Substitutions in a nanobody against a MULE transposase domain

The target was the MULE transposase N-terminal all-beta domain-containing protein from Noccaea caerulescens.

Target sequence: MSNNTIIHFKFQDRPYSLLFKTSTEEINMSMLEARICKKVGLDENRMKLKLYYTPLLVGNQEPWIISDDEDLSVYLNSIDNENRRCLLAWFFYSP

Starting nanobody, numbered sequentially along the chain: QVQLQESGGGLVQAGGSLRLSCAASGHLSSRSTIGWFRQAPGKEREFVGAISWSGGSTSYADSVKDRFTISRDNAKNTVYLEMNNLKPEDTAVYYCAANLQLDFPSRTAEVRNYWGQGTQVTVSS

In silico complex, binder last:
């Protein structure tokens, strides 16, 4: 039995979902960024992403920046009792 | 269709302070996030900090934490970057960016980046 990790985001008014057939512990920043770029049609060799999310807590509007694998692990493990995660967002730019 | 314009850059001595402005023309929804980025000569563009438009909550890169402050003025549709205790390594072109997120019923882009042209900050020793 394999674990599945599903990440949702919206990009330019379209929703997307990524399915990783692995546990959250095995997903790192470069894997996630590559999958996002492939899914939305960005060239991962020419574009850099700065990932963030806004937690679903009442009254919390703080953008939580995902800068490294530890931040990513926090995001991936921040799910509610209905197995839902915040929508992932990002800035993208040419480094 | 949001346009961003940075201002307030210039030459400042090390240890000094400078406040940058990012004026937005167009609508910023309550779900928008405004970020500051910078690019030093010969280096990649890097994240400095961000603020939520509705709540004013902020996050910062470790390198500028406790020295830089981001704030907003809703009446002026403007975000500020207040930089204190400046160091020569803070020399860069500073950019503001908005990630505009629209409400669900809208057919316009829900998540779309808009970038300013940048303003130069030079910190002399």

All structures and binding outcomes described here came from prediction, and none was measured.

(1) S57R, in CDR2 of the starting nanobody, gave weaker predicted binding. Ser57 had rested against the target's Glu62. Arginine kept that contact and reached Gln61, but formed no salt bridge with the glutamate, so the cost of confining a long, flexible side chain may have gone unrepaid. The starting design remained the parent.

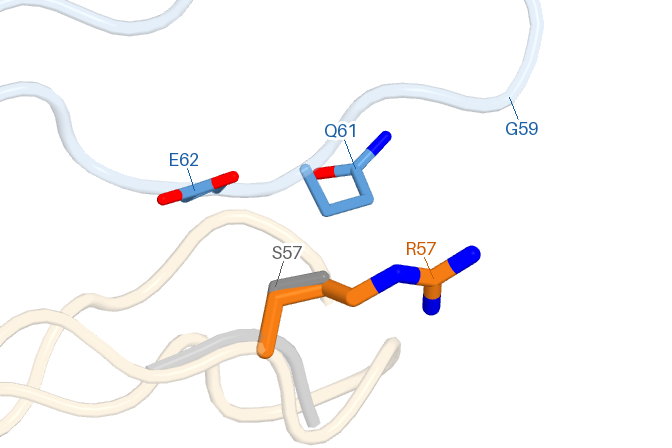
S57R beside the target's Gln61 and Glu62, with the old side chain in gray, the new one in orange and target residues in blue. Only one of the repeated predictions is pictured each time, with dashes for its possible hydrogen bonds; only those that persist from model to model count as bonds in the text.

(2) The CDR1 substitution T33R came out far behind in the prediction. Thr33 had hydrogen-bonded to the target's Tyr52 and nestled against that ring, Pro63 and Phe91. With arginine, the complex could not be modelled reliably. A site that fitted a compact, partly nonpolar residue probably had little room for a long, charged one.

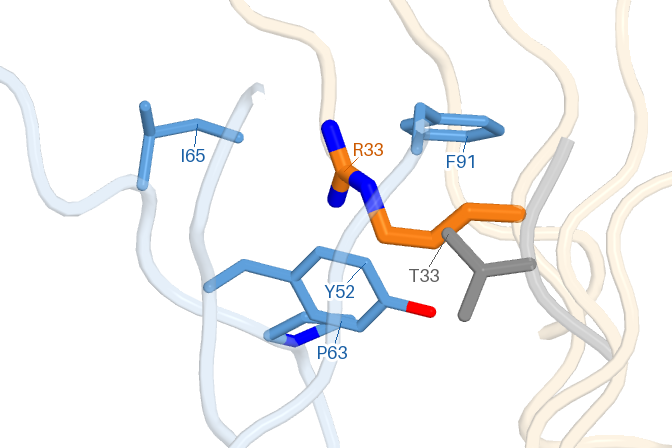
T33R with the target's Tyr52, Pro63, Ile65 and Phe91.

(3) With S106L, in CDR3, the candidate underperformed badly in silico. Ser106 had made no consistent contact with the target, yet the leucine variant had no dependable binding orientation. The contacts did not explain this, although a change in the shape of the loop was one possibility.

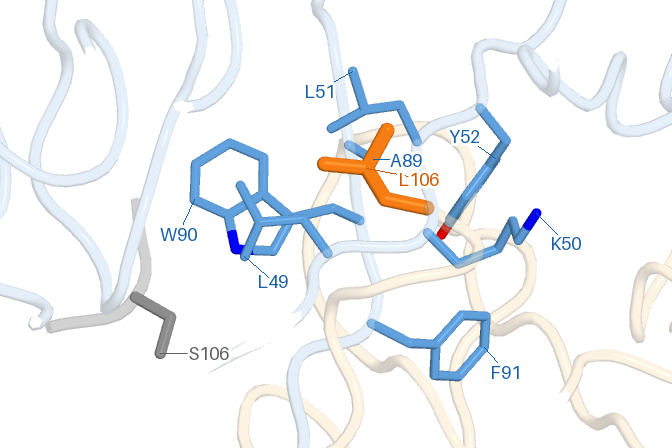
S106L, superimposed on the parent's pose, with target residues including Lys50, Tyr52 and Phe91.

(4) G55R, in CDR2, left predicted binding essentially unchanged. Arginine lay against the target's Gln61, which glycine had only grazed, while the binder's Ser52 lost its packing and Ser54 its hydrogen bond with that glutamine. In CDR3, Thr108 gained packing and Ala109 a backbone hydrogen bond with the target's Lys10. Gains and losses seemed to cancel, and the parent was retained.

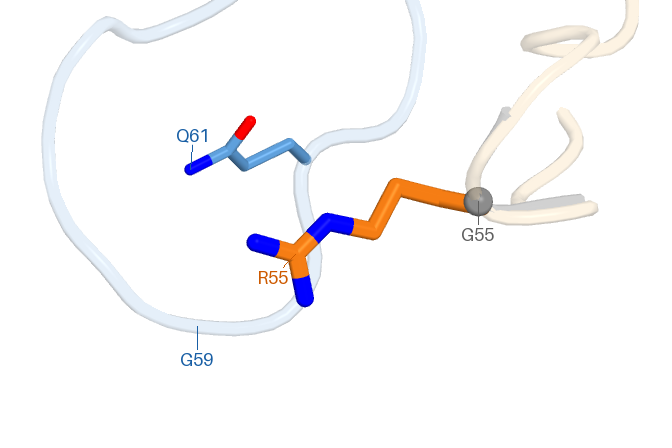
G55R near the target's Gly59 and Gln61.

(5) Predicted binding was stronger with S52N, also in CDR2. Asparagine preserved the serine's hydrogen bond to the backbone of the target's Gln61, added one to Thr54, and packed on Pro63 instead of Gln61. Its longer amide, both donor and acceptor, plausibly bridged polar groups that serine could not span. Elsewhere, the binder's Ser54 lost its bond to Gln61, and Ala109 gained a backbone bond to the target's Lys10. This candidate became the parent.

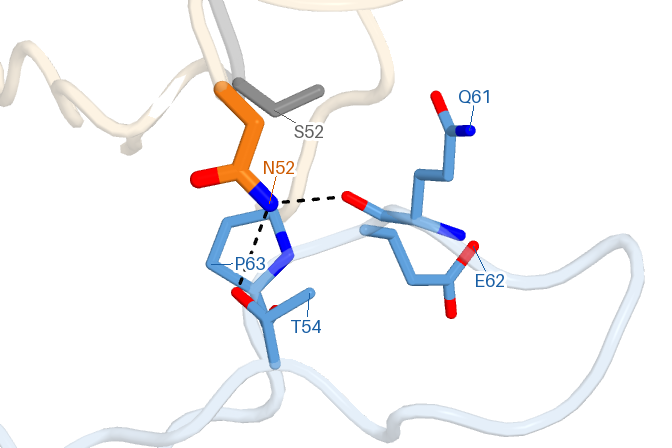
S52N among the target's Thr54, Gln61, Glu62 and Pro63.

(6) N113D, in CDR3, fell far behind the new parent in the prediction. Asn113 had hydrogen-bonded to the backbone of the target's Trp90 and Phe92 and lain against Phe91 and Phe92, whereas the aspartate variant yielded no trustworthy complex. Aspartate has nearly the same shape, but its side chain cannot donate a hydrogen bond, and its charge was probably unwelcome beside backbone carbonyls and aromatic rings.

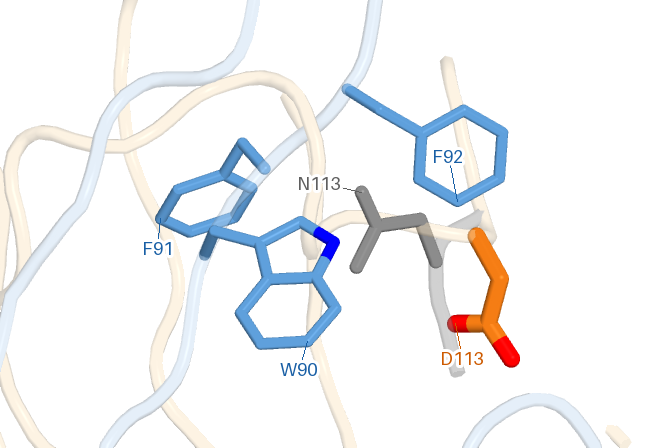
N113D, overlaid on the parent's pose, with the target's Trp90, Phe91 and Phe92.

(7) The CDR3 substitution A109W made predicted binding much weaker. Like alanine, tryptophan bonded through its backbone to the target's Lys10 and touched Leu87, so its ring found no new partner. Meanwhile, the binder's Val111 lost its backbone bond to the target's Gln12, and Ser59 lost contact with the target's Ile65. The extra bulk may have shifted the loop against the target.

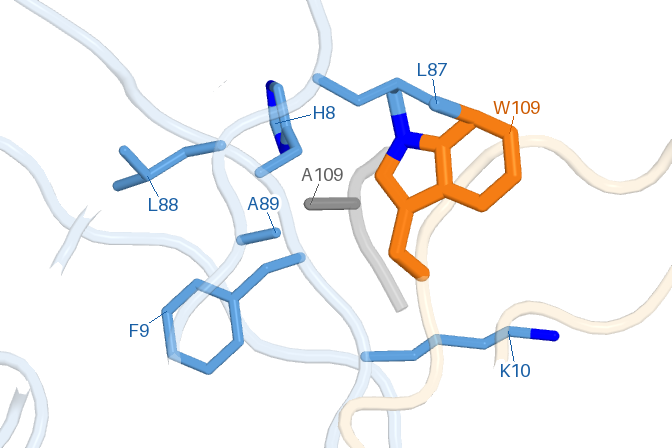
A109W with target residues including Lys10, Leu87 and Leu88.

(8) R107K, in CDR3, performed about as well as the parent in silico. Arg107 had sat near the like charge of the target's Arg84. Lysine avoided that approach but only brushed Leu87. Any repulsion relieved was apparently minor, and the substitution was not kept.

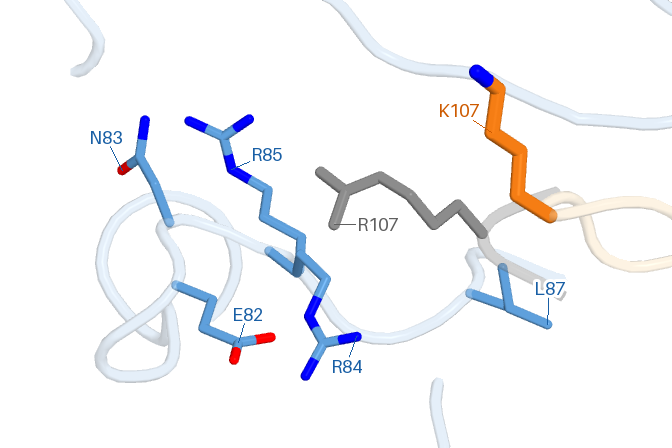
R107K near the target's Arg84 and Leu87.

(9) Reversing the charge at the same position, with R107D, also came out level in the prediction. Aspartate made only glancing contact with the target's Leu87 and no salt bridge with Arg84, and the binder's Asn52 lost its bond to the target's Thr54. The sign of the charge here seemed to matter little, and arginine stayed.

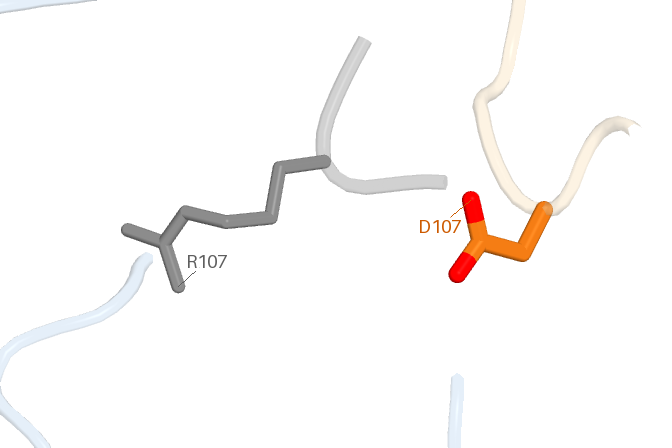
R107D, with the parent overlaid on the new pose and no target residue near enough to be drawn.

(10) The V111L candidate, altered in CDR3, underperformed by a wide margin in silico. Val111 had formed backbone hydrogen bonds with the target's Lys10 and Gln12 while fitting against Phe11, Ala89, Trp90 and Phe92. Leucine kept the Gln12 bond and touched Lys10, but lost the rest. The binder's Asn99 gained contacts, while Asn52, Ser59 and Ala109 each lost some, including the Ala109 backbone bond to Lys10. Valine's shorter, beta-branched side chain probably suited both the hydrophobic patch and the strand-like pairing.

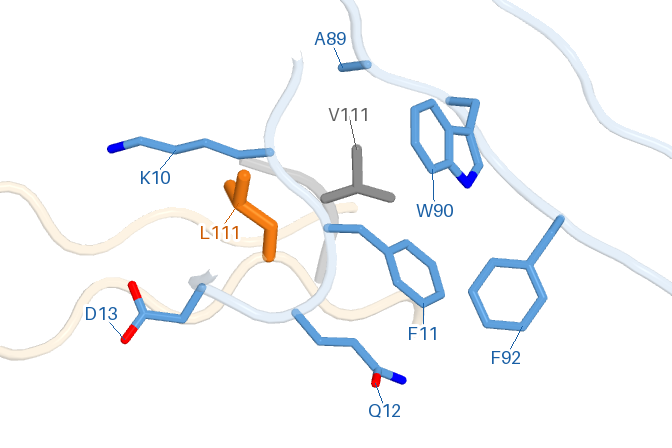
V111L with target residues including Phe11, Ala89, Trp90 and Phe92.

(11) Predicted binding was far weaker with R107W, in CDR3. In place of arginine's approach to the target's Arg84, tryptophan leaned on Pro15, and the binder's Ser59 lost contact with the target's Ile65. Since lysine and aspartate had been tolerated, the bulky aromatic ring was a likelier cause than the loss of positive charge.

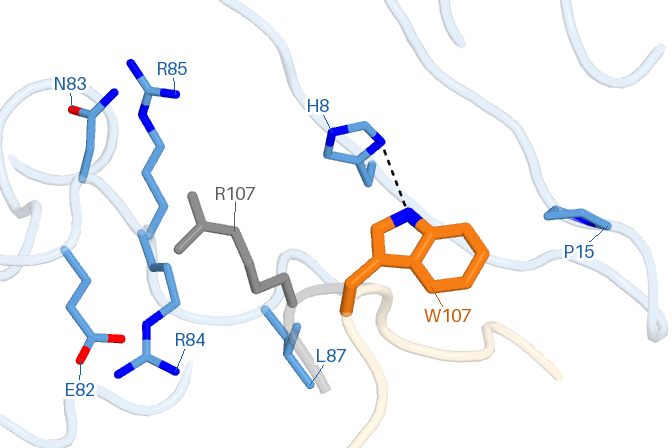
R107W with target residues including Pro15, Arg84 and Leu87.

(12) D103L, in CDR3, finished well behind the parent in the prediction. Neither residue held a lasting contact with the target. The binder's Asn99 gained a bond to the backbone of the target's Trp90, but Asn52 lost its bond to Thr54, and Ser59 and Glu110 lost their packing on Ile65 and Lys10, respectively. These scattered changes suggested an indirect effect, perhaps through loop conformation.

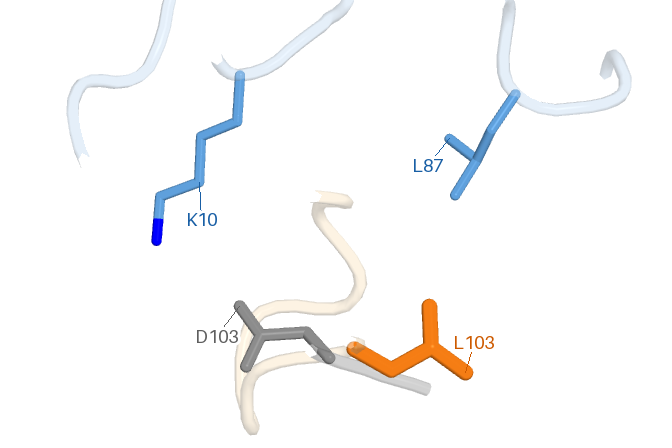
D103L with the target's Lys10 and Leu87.

(13) Another CDR3 substitution, R112Y, underperformed heavily in silico. Arg112 had formed a salt bridge with the target's Asp13. Tyrosine could not reproduce it and scarcely reached Phe91, and the nanobody adopted a different orientation. The charge pair may have helped to hold the loop in place.

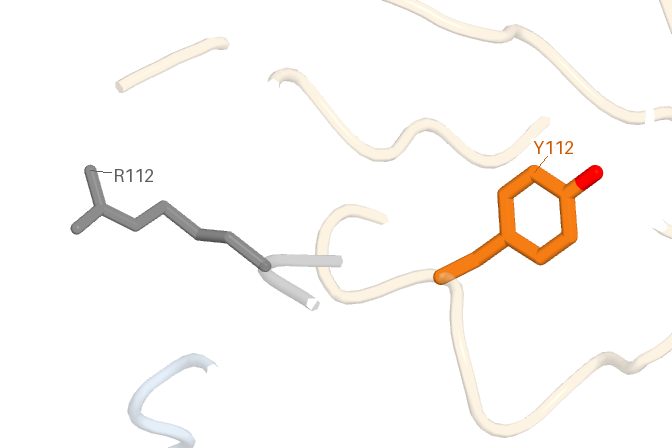
R112Y, with the parent superimposed on the new pose and no target residue within drawing range.

(14) L102V, in CDR3, made no appreciable difference to predicted binding. Leu102 had just skimmed the target's Asp13, and the shorter valine made no regular contact. There was apparently little to lose at this peripheral position, and the parent was unchanged.

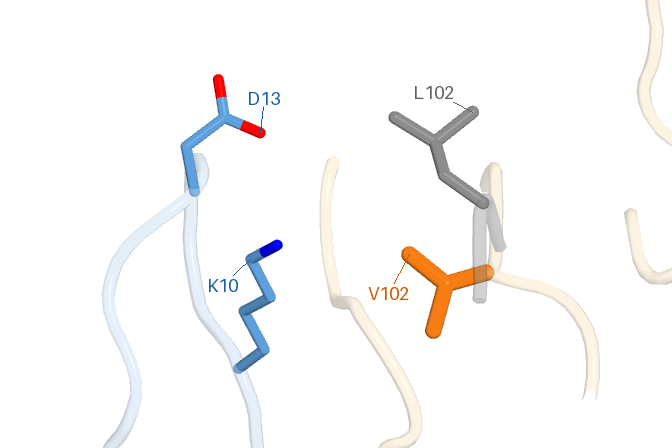
L102V with the target's Lys10 and Asp13.

(15) The R112K candidate, changed in CDR3, outperformed the parent in silico. Lysine preserved the salt bridge with the target's Asp13 and also packed against that residue. Taken with the tyrosine result, this suggested that the position needed a positive charge and that the slimmer lysine fitted more closely. The candidate, carrying S52N and R112K, became the parent.

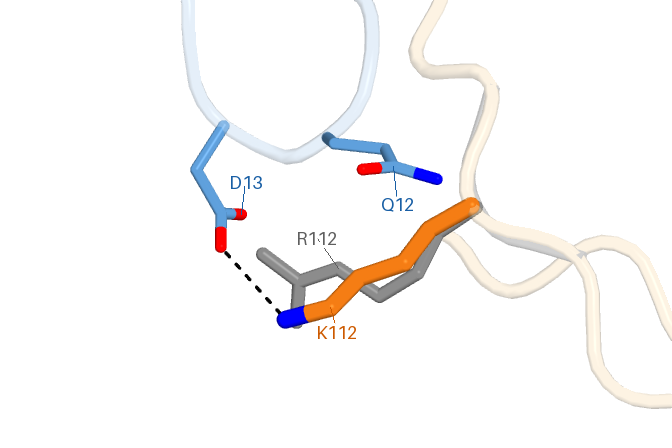
R112K beside the target's Gln12 and Asp13.

(16) S57Y, in CDR2, came out behind in the prediction. Tyrosine kept the serine's contact with the target's Glu62, added packing on Gln61 and hydrogen-bonded to the backbone of Gly59. However, the binder's Asn52 lost its hold on Thr54, Gln61 and Pro63. As with arginine, a large residue at position 57 reached more of the target without benefit, here apparently at a neighbor's expense.

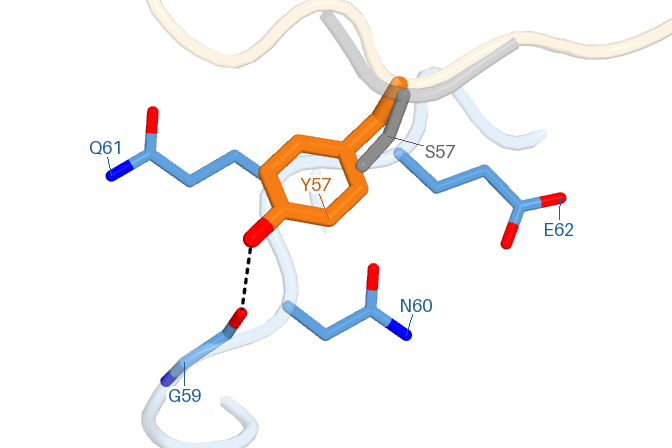
S57Y with the target's Gly59, Asn60, Gln61 and Glu62.

The best design overall was candidate 15, which combined S52N and R112K. Its predicted binding was much stronger than that of the starting nanobody, and its interface was modelled with moderate confidence.

Final sequence: QVQLQESGGGLVQAGGSLRLSCAASGHLSSRSTIGWFRQAPGKEREFVGAINWSGGSTSYADSVKDRFTISRDNAKNTVYLEMNNLKPEDTAVYYCAANLQLDFPSRTAEVKNYWGQGTQVTVSS

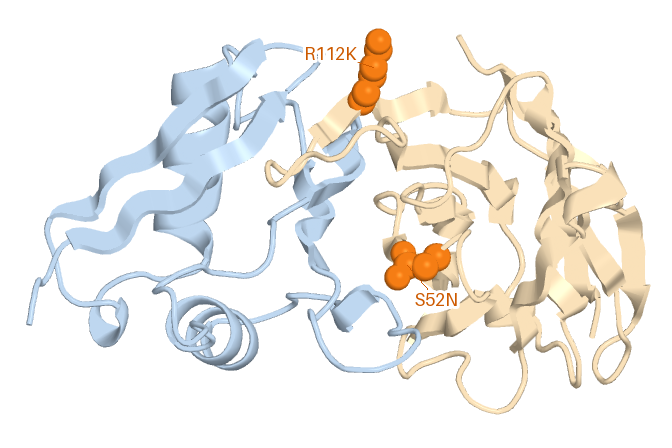
The final complex, with the target in pale blue, the binder in pale orange and the substituted side chains as orange spheres.

Against this target, the predictions favored a CDR3 that paired backbone to backbone with the target's Lys10 and Gln12. They preferred a small alanine at binder position 109, valine at 111 against the hydrophobic patch around Phe11 and Trp90, lysine at 112 opposite Asp13, and a neutral amide at 113 for the backbone of Trp90 and Phe92. In the other loops, they favored a compact threonine at 33 against the target's Tyr52, asparagine at 52 between Thr54 and Gln61, and a small serine at 57. The framework residues Phe37, Arg45, Phe47 and Trp115 together covered the target's Lys50, Ile65, Phe91 and Tyr93, and Glu44 paired with Lys48, although none of these was varied.

Binder positions 55, 102 and 107 tolerated some change without gain. The predictions disfavored larger side chains at 33, 57, 109 and 111, aromatic rings at 107 and 112, a negative charge at 113, and leucine in place of the polar residues at 103 and 106, even though neither of those had steadily touched the target.